Q: What is the target, and what is the starting design?

A: The target is a DUF484 family protein from Psychromonas, possibly one domain of it.

Target sequence: MKQNIETLLTLVAEANDGFTQTHLNLSTVVGLLEKNLQGSNAVTVDNLQKEKRLMFIILNAHPDMVGIGVGKTGTDDFDFIAQYPLLALSAKLILTLMTEHLLN

The binder is an antibody Fv, numbered sequentially along each chain.

Starting heavy and light chains: VH: EVKLVESGPELKKPGETVKISCKASGFTYDDADMNWVKQAPGKGLKWMGWILLDYGVPTYADDFKGRFAFSLETSASTAYLQINNLKNEDTATYFCARDGKNSVSFGYWGQGTTLTVSS VL: DIVMTQAPATLSVTPGDRVSLSCRASQSIYRNVYWYQQKSHESPRLLLKYVSTLESGIPSRFSGSGSGSDFTLTINSVEPEDVGMYYCQNVFFIVYTFGGGTKLEIK

Modelled complex:
């Protein structure tokens, strides 16, 4: 469980490195939210210029699944848009999600 | 044209097994899930669970853990609902539902498969 | 699992009435609620996403409001073709439970 969130954070950080190298030094911030709603942990990526947030959410009750949320930086509200098995996530998939949801 | 087409009506006896199919056509995105929804005669919609279309990983609602199995035949663009050890309470219409792009909305529904379980 | 509770069970109205259908979640789901319509002998149809976002092709007389755990579907001026069942659905995290439904009928 703690190991799963650390694995997710590593993947998101790797994807963020690729994202920032291709997008002219956009100000993105990777963060960790612990003790989130419903006993969950989340890794966040915020595009500070666009005020957009991408969330990767692991519920304690479903530790092998990652939920994907999109929202606005600095708010608690988000749209839950997808889920994947943790084992199916890669830095490449995460970079694809960042490109789709953080650039507009 | 985007649509979901389910298999035809089923009449079964208690203890038997049924396998309902849901064939998708016209979809260009595979990052969605396929959801199954039960509606007993005269009753409301009851979400049964989903299966990820690109990974084949199912999730079941609590009331549908056990006798129910979701599966995929990706080469045929078809999802399946199998119900084992049928009971009279399984008499219902079963819908498949999914979205065309994101994985959480039920924008497209099958026409429903009516299952009758009687002795 | 999150429980969605709808009220009233049945709502009898006159065409032209403004009506409101209630949906309550057993815990906060922020804005992660959808609304569906099901007419007799038909498959359900998606009306609203994320509280208030109208699905393409849905008439503007349908609107939604609420946040957290209390949500409302409003039909500004009911038309005879609006008769049927209305369901709210939780779309927050992995489990997507439906409410029990509200039947809308014409007096």
């Amino acid at each position: 469980m703690k190991q799963n969130i650390e694995t997710l954070l590593t993947l998101v950080a790797e994807a963020n490195d690729g994202f920032t190298q291709t997008h002219l030094n956009l100000s993105t911030v990777v963060g960790l939210l612990e003790k989130n709603l419903q006993g969950s942990n989340a890794v966040t990526v915020d595009n500070l210029q666009k005020e957009k947030r991408l969330m990767f959410i692991i519920l304690n009750a479903h530790p092998d699944m990652v939920g994907i949320g999109v929202g606005k930086t600095g708010t608690d509200d988000f749209d839950f848009i997808a889920q994947y098995p943790l084992l199916a996530l890669s830095a490449k998939l995460i970079l694809t999600l960042m490109t789709e949801h953080l650039l507009n | 044209e985007v649509k979901l087409v389910e298999s035809g009506p089923e009449l079964k006896k208690p203890g038997e097994t049924v396998k309902i199919s849901c064939k998708a056509s016209g979809f260009t995105y595979d990052d969605a899930d396929m959801n199954w929804v039960k509606q007993a005669p005269g009753k409301g919609l009851k979400w049964m669970g989903w299966i990820l279309l690109d990974y084949g990983v199912p999730t079941y609602a609590d009331d549908f853990k056990g006798r129910f199995a979701f599966s995929l035949e990706t080469s045929a663009s078809t999802a399946y609902l199998q119900i084992n050890n049928l009971k009279n309470e399984d008499t219902a219409t079963y819908f498949c539902a999914r979205d065309g792009k994101n994985s959480v909305s039920f924008g497209y529904w099958g026409q429903g498969t009516t299952l009758t379980v009687s002795s | 699992d999150i429980v969605m509770t709808q009220a009233p069970a049945t709502l009898s109205v006159t065409p032209g009435d403004r009506v409101s259908l209630s949906c309550r979640a057993s815990q906060s789901i922020y804005r992660n609620v959808y609304w569906y319509q099901q007419k007799s002998h038909e498959s359900p149809r998606l009306l609203l996403k994320y509280v208030s976002t109208l699905e393409s092709g849905i008439p503007s007389r349908f609107s939604g409001s609420g946040s957290g755990s209390d949500f409302t579907l409003t039909i500004n001026s009911v038309e005879p073709e609006d008769v049927g069942m209305y369901y709210c659905q939780n779309v927050f995290f992995i489990v997507y439970t439906f409410g029990g439904g509200t039947k809308l009928e014409i007096k």

Everything here, structures and outcomes alike, is computed by a model; nothing is measured in an assay.

Q: How does the starting design sit?

A: In the predicted pose, the heavy chain covers target residues Ile81 to Ala88, with heavy-chain Trp50 and Tyr55 packing there and Asp33 hydrogen-bonding to target Gln83. The light chain covers the loops around target Leu37 and Asp77, plus the strand residues Leu59 and Phe80. Its aromatic residues Tyr30, Phe92 and Phe93 pack there, while Arg31 forms salt bridges with target Asp77 and Asp79.

Q: The first step is heavy-chain p.Asp31Asn/p.Asp33Glu, both in CDR-H1. Is it predicted to bind the target better?

A: Yes, better, and both changes are carried forward. Asp31 only grazes target Tyr84; Asn31 packs on it and hydrogen-bonds to the backbone of Gln83. Glu33 keeps Asp33's hydrogen bond to Gln83 and adds packing. The longer side chain at 33 may help, but the two changes are not separated.

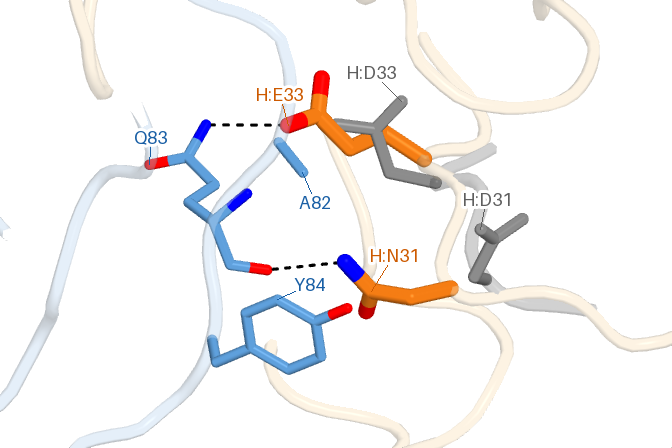
Close-up of heavy-chain p.Asp31Asn/p.Asp33Glu near target Ala82, Gln83 and Tyr84, with the old side chains gray, the new ones orange and the target's residues blue. In every panel, a dashed line is a polar contact in that particular model; the text goes by what most predictions agree on, which may be fewer bonds.

Q: Next is light-chain p.Phe92Tyr/p.Phe93Leu, in CDR-L3. How does this variant fare against the reference?

A: It is predicted to fare worse, so the reference stays. Tyr92 still packs on target Phe78 but trades Gln38 for Leu37. Leu93 keeps Leu59 but loses Met65, Val66, Gly67, Phe80 and Gln83, gaining Ile57 and Phe78. That narrower packing may be the cost, though either change could be responsible.

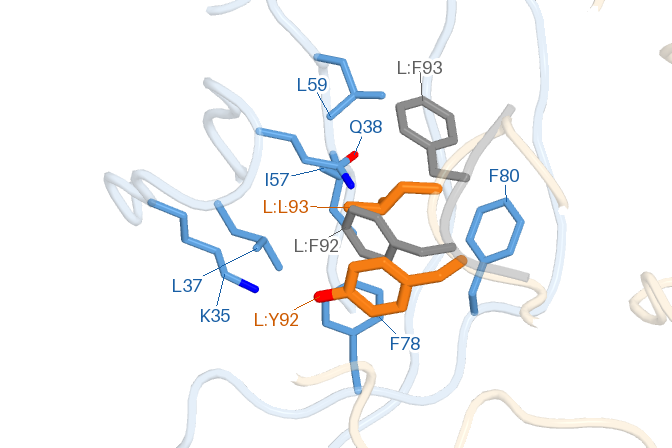
Close-up of light-chain p.Phe92Tyr/p.Phe93Leu near target Leu37, Leu59, Phe78 and Phe80.

Q: Could heavy-chain p.Ser103Thr, in CDR-H3, with light-chain p.Tyr30Leu, in CDR-L1, weaken the interaction?

A: Yes, it likely weakens it, and neither change is kept. Ser103 shares a backbone-to-backbone hydrogen bond with target Ile81, which Thr103 loses. Leu30 still packs on Phe78, exchanging Asp76 for Leu37. The lost hydrogen bond is a plausible reason, but the pair cannot assign blame.

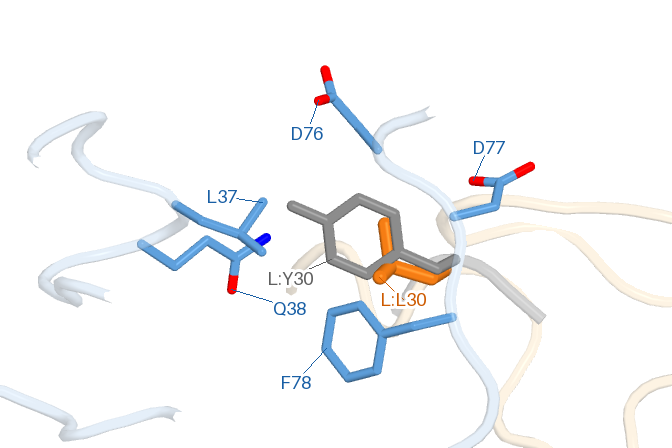
Close-up of light-chain p.Tyr30Leu near target Leu37, Asp76, Asp77 and Phe78.

Q: Does light-chain p.Tyr30Asn/p.Phe92Arg, spanning CDR-L1 and CDR-L3, leave predicted binding intact?

A: No, it is expected to impair binding, so the reference holds. Tyr30 and Phe92 both pack on target Phe78. Asn30 instead hydrogen-bonds to Asp77, and Arg92 to Gln38. The new polar contacts probably do not repay the lost aromatic packing on Phe78.

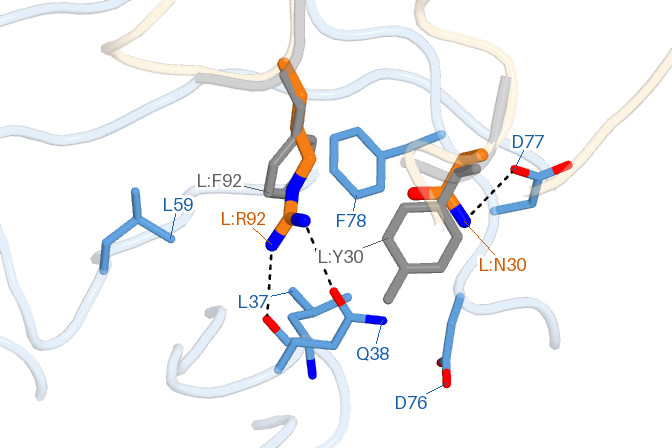
Close-up of light-chain p.Tyr30Asn/p.Phe92Arg near target Gln38, Asp77 and Phe78.

Q: Is light-chain p.Arg31Gly/p.Phe92Gln, in the same two loops, an improvement over the reference?

A: No, it is a large predicted step backward, and it is dropped. Arg31 has a salt bridge with target Asp79 and packs on Asp77; Phe92 packs on Gln38 and Phe78. The model places neither Gly31 nor Gln92 with confidence. Losing a charge partner and an aromatic ring together likely hurts, in unknown shares.

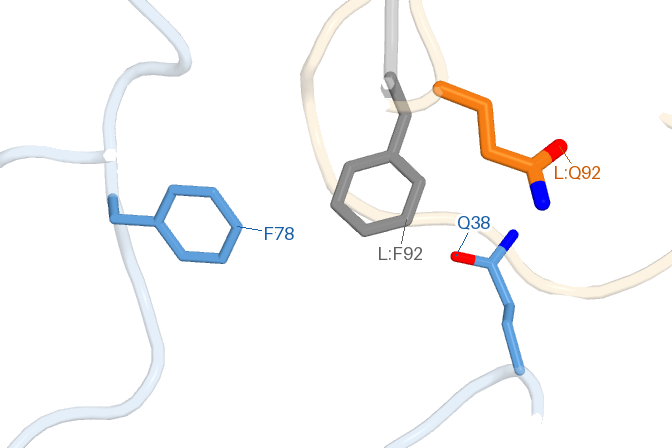
Close-up of light-chain p.Phe92Gln near target Gln38 and Phe78.

Q: Heavy-chain p.Tyr55Phe, in CDR-H2, comes with light-chain p.Arg31Lys, in CDR-L1. Is the pair predicted to bind better?

A: No, worse, and the reference is unchanged. Phe55 keeps all of Tyr55's packing, on target Tyr84, Pro85 and Ala88. Lys31 still packs on Asp77 but loses the salt bridge with Asp79. That loss is the likelier reason, though the missing tyrosine hydroxyl cannot be excluded.

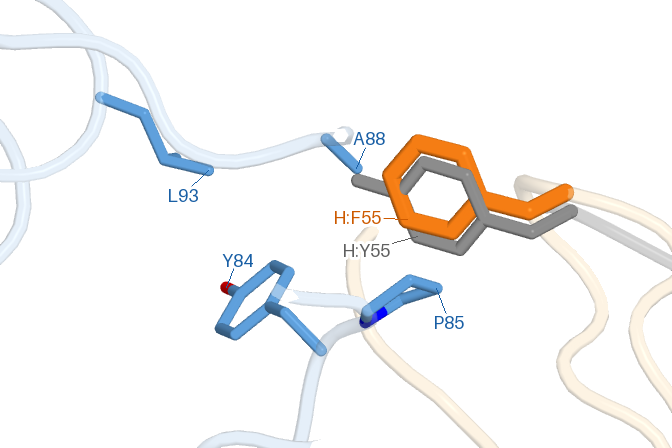
Close-up of heavy-chain p.Tyr55Phe near target Tyr84, Pro85 and Ala88.

Q: How does light-chain p.Tyr30Phe/p.Arg31Lys, both in CDR-L1, fare against the reference?

A: It is predicted to fare worse, and neither change is adopted. Phe30 keeps Tyr30's packing on target Asp76 and Phe78 and adds Leu37. Lys31 only grazes Asp77 and again lacks the salt bridge with Asp79. Lysine's positive charge alone does not seem to replace arginine here.

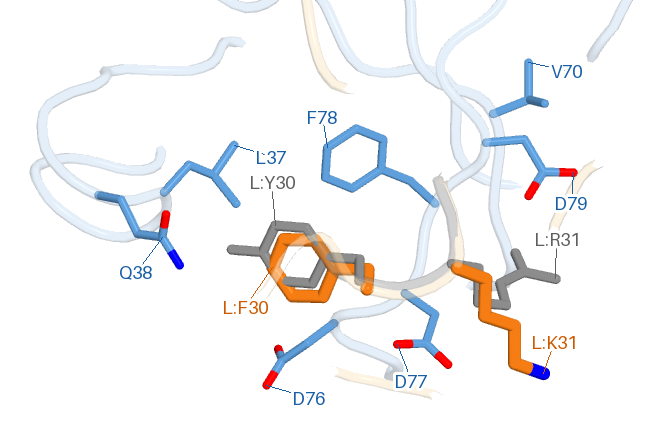
Close-up of light-chain p.Tyr30Phe/p.Arg31Lys near target Leu37, Asp77, Phe78 and Asp79.

Q: Could heavy-chain p.Leu52Met, in CDR-H2, with light-chain p.Phe93Met, in CDR-L3, weaken the interaction?

A: Unlikely; it should stay similar, so the reference is kept as it was. Met52 holds Leu52's packing on target Pro85 and adds Met65. Met93 keeps most of Phe93's neighbors, losing Gln83 and gaining Ile57. Swapping one sizable nonpolar side chain for another probably changes little, although opposing effects could cancel.

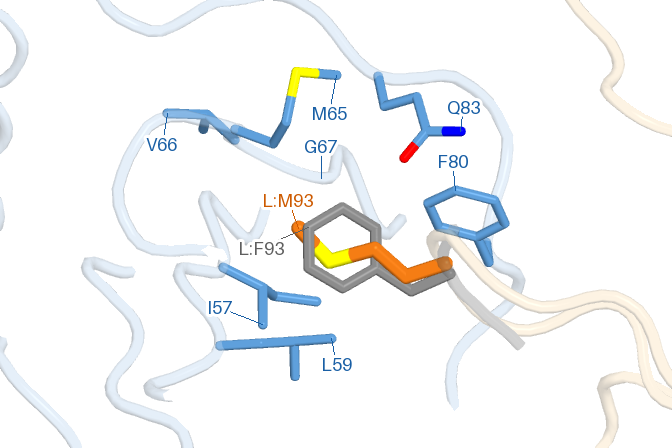
Close-up of light-chain p.Phe93Met near target Leu59, Met65, Val66 and Phe80.

Q: Does light-chain p.Tyr30Leu/p.Phe93Val, in CDR-L1 and CDR-L3, leave predicted binding intact?

A: Yes, and it improves it; both changes join the reference. Leu30 packs on target Leu37, Asp77 and Phe78. Val93 gives up Met65, Val66, Gly67 and Gln83 but packs on Ile57, Leu59, Phe78 and Phe80. Light-chain Phe92 also regains Leu37, and heavy-chain Trp50 regains Met65. Smaller nonpolar side chains may let the neighbors settle better, but the credit is shared.

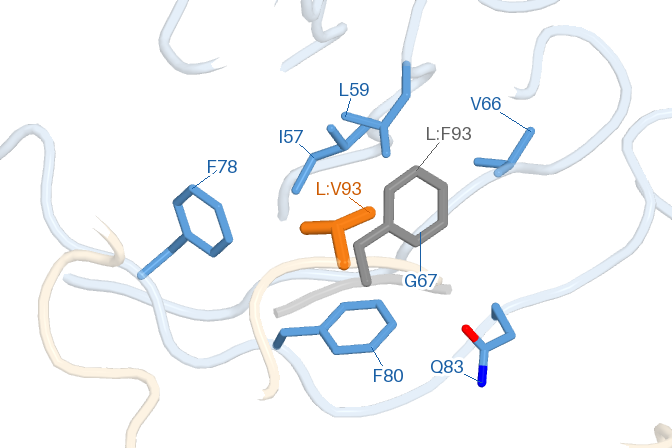
Close-up of light-chain p.Phe93Val near target Ile57, Leu59, Phe78 and Phe80.

Q: Is light-chain p.Ile94Val, a single change in CDR-L3, an improvement over the reference?

A: Yes, a predicted improvement, and Val94 is carried forward. It keeps Ile94's packing on target Leu59, His62 and Met65, and its backbone gains a hydrogen bond to Gln83. The slightly smaller side chain may allow that closer approach. Here, the gain belongs to one change.

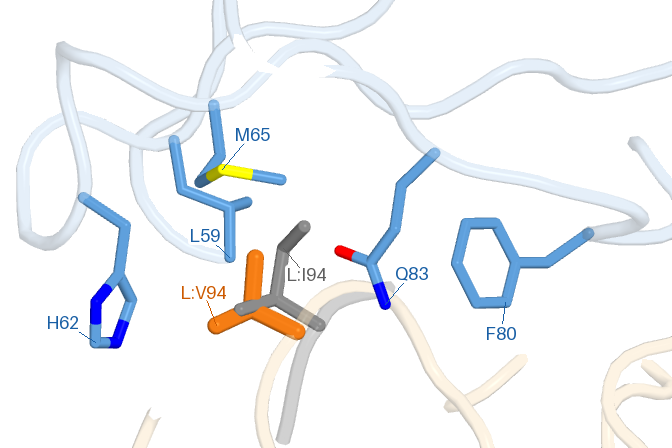
Close-up of light-chain p.Ile94Val near target Leu59, His62, Met65 and Gln83.

Q: Heavy-chain p.Ser103Thr returns, now with light-chain p.Ser28Gly in CDR-L1. Is it predicted to bind better?

A: No, worse, and both are left out. This time Thr103 keeps the backbone-to-backbone hydrogen bond with target Ile81. Gly28 keeps its backbone hydrogen bond to Gln38 but loses Ser28's packing on Leu37. Removing that side chain may matter, but the contacts do not settle which change costs more.

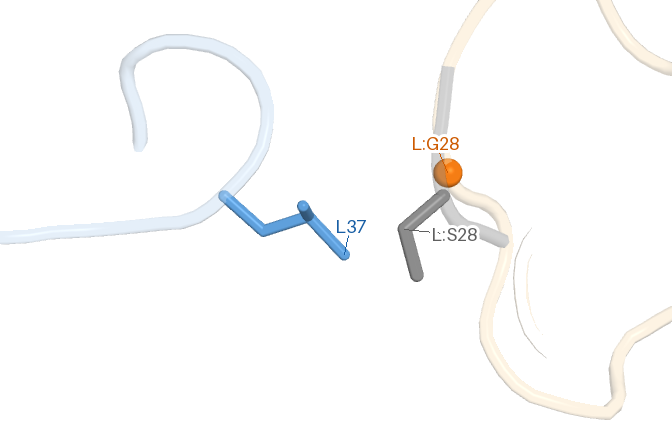
Close-up of light-chain p.Ser28Gly near target Leu37.

Q: How does heavy-chain p.Val104Ile, in CDR-H3, with light-chain p.Tyr34Trp, in CDR-L1, fare against the reference?

A: It is predicted to fare far worse, so the reference stands. Ile104 keeps Val104's packing on target Phe80 and Ile81 and even adds Ala82. Tyr34 only grazes Phe80, and Trp34 has no steady contact with the target. These contacts do not explain so large a drop; the added bulk may fit poorly.

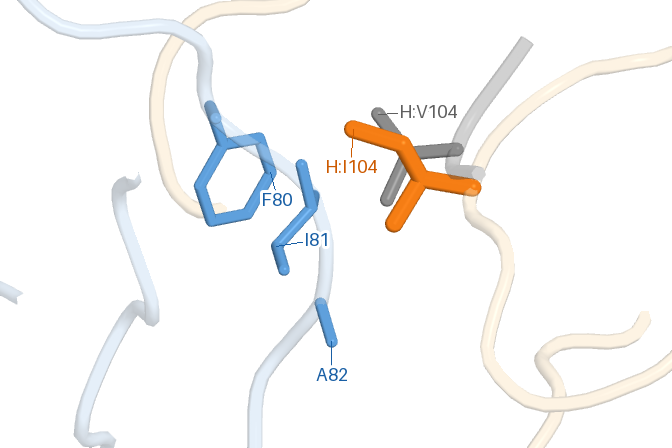
Close-up of heavy-chain p.Val104Ile near target Phe80, Ile81 and Ala82.

Q: Could heavy-chain p.Leu52Lys, in CDR-H2, with light-chain p.Tyr96Lys, in CDR-L3, weaken the interaction?

A: Yes, it likely weakens it greatly, and neither lysine is kept. Leu52 packs on target Met65 and Pro85; Lys52 instead hydrogen-bonds to the backbone of Gln83. Lys96 keeps Tyr96's hydrogen bond to Gln83 but loses packing on Phe80. Charged side chains probably suit these largely nonpolar contacts poorly.

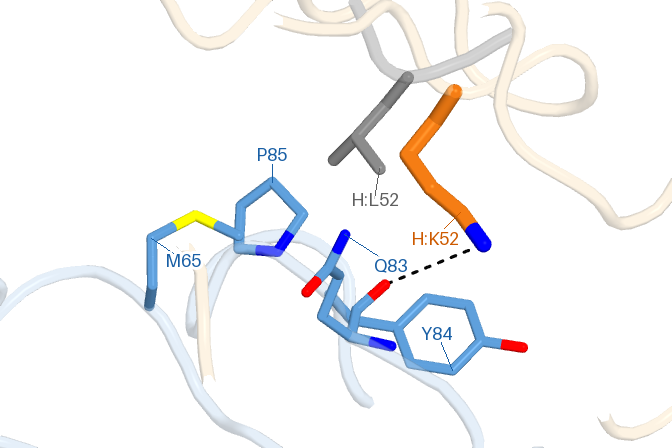
Close-up of heavy-chain p.Leu52Lys near target Met65, Gln83 and Pro85.

Q: Does light-chain p.Phe92Asp, alone in CDR-L3, leave predicted binding intact?

A: No, it is expected to impair binding severely, so Phe92 stays. Phe92 packs on target Leu37, Gln38 and Phe78, whereas Asp92 has no confidently placed contact. A small, negatively charged side chain cannot replace that aromatic packing, and the nearby Asp77 may also repel it.

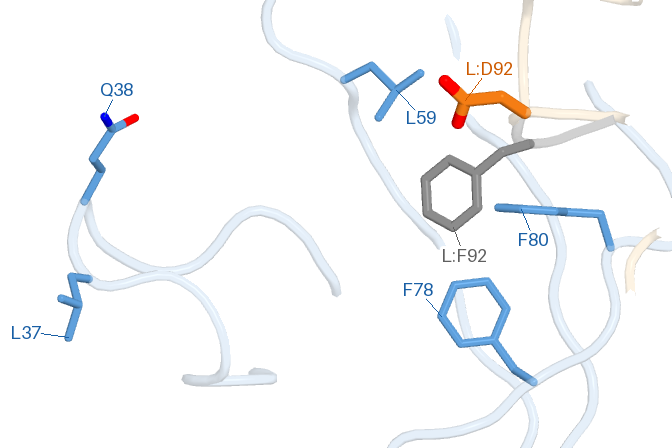
Close-up of light-chain p.Phe92Asp near target Leu37, Gln38 and Phe78.

Q: Is heavy-chain p.Val104Pro, in CDR-H3, with light-chain p.Tyr50His, in CDR-L2, an improvement over the reference?

A: Yes, a predicted improvement, and both changes are carried forward. Pro104 keeps the packing on target Phe80 and Ile81. His50 keeps Tyr50's packing on Asp79 and hydrogen bond to the backbone of Phe80. Nearby, heavy-chain Asn102 gains packing on Ala82 and a hydrogen bond to the backbone of Gln83, which may account for the gain. Which change brings this about is unresolved.

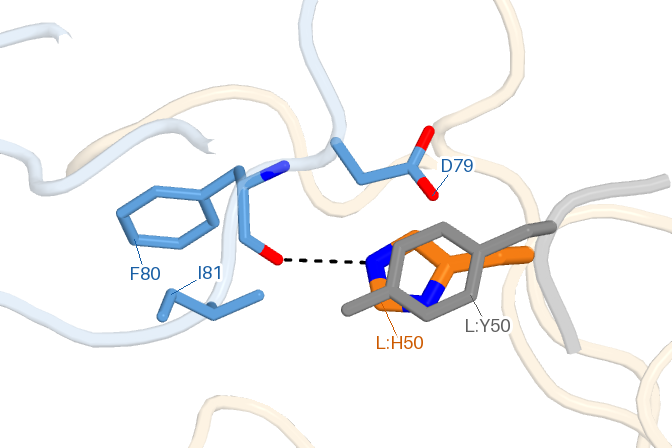
Close-up of light-chain p.Tyr50His near target Asp79, Phe80 and Ile81.

Q: Which design is the overall best?

A: It is this last reference, predicted to be far better than the start. It carries heavy-chain p.Asp31Asn/p.Asp33Glu/p.Val104Pro and light-chain p.Tyr30Leu/p.Tyr50His/p.Phe93Val/p.Ile94Val.

Final heavy and light chains: VH: EVKLVESGPELKKPGETVKISCKASGFTYDNAEMNWVKQAPGKGLKWMGWILLDYGVPTYADDFKGRFAFSLETSASTAYLQINNLKNEDTATYFCARDGKNSPSFGYWGQGTTLTVSS VL: DIVMTQAPATLSVTPGDRVSLSCRASQSILRNVYWYQQKSHESPRLLLKHVSTLESGIPSRFSGSGSGSDFTLTINSVEPEDVGMYYCQNVFVVVYTFGGGTKLEIK

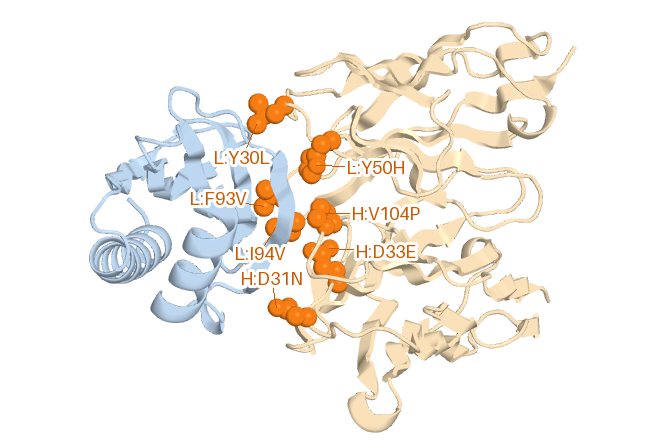
The whole final complex, with the target pale blue, the binder pale orange and the side chains that differ from the start shown as orange spheres.

Q: What does this target want from a binder?

A: The predictions favor an aromatic light-chain residue 92 against target Leu37, Gln38 and Phe78. Phenylalanine is the best seen: aspartate alone is far worse, and the tyrosine, arginine and glutamine variants also lose, though each has a partner change. Light-chain 31 favors arginine, for its salt bridge with target Asp79; lysine appears in two losing pairs and glycine in another.

Light-chain 93 and 94 favor nonpolar side chains facing target Leu59 and its neighbors. Valine does well at both, with isolated evidence only at 94. Light-chain 30 tolerates leucine, which appears in one losing pair and one winning pair.

On the heavy chain, residue 33 favors an acidic side chain that reaches target Gln83, and residue 52 a nonpolar one against Pro85. At 104, proline appears in a winning pair and isoleucine in a badly losing one. Light-chain 96 is best left as tyrosine, which both packs on Phe80 and hydrogen-bonds to Gln83.

What to avoid, on these predictions, is putting charge into the nonpolar patches or giving up the arginine. A new hydrogen bond does not reliably make up for lost packing.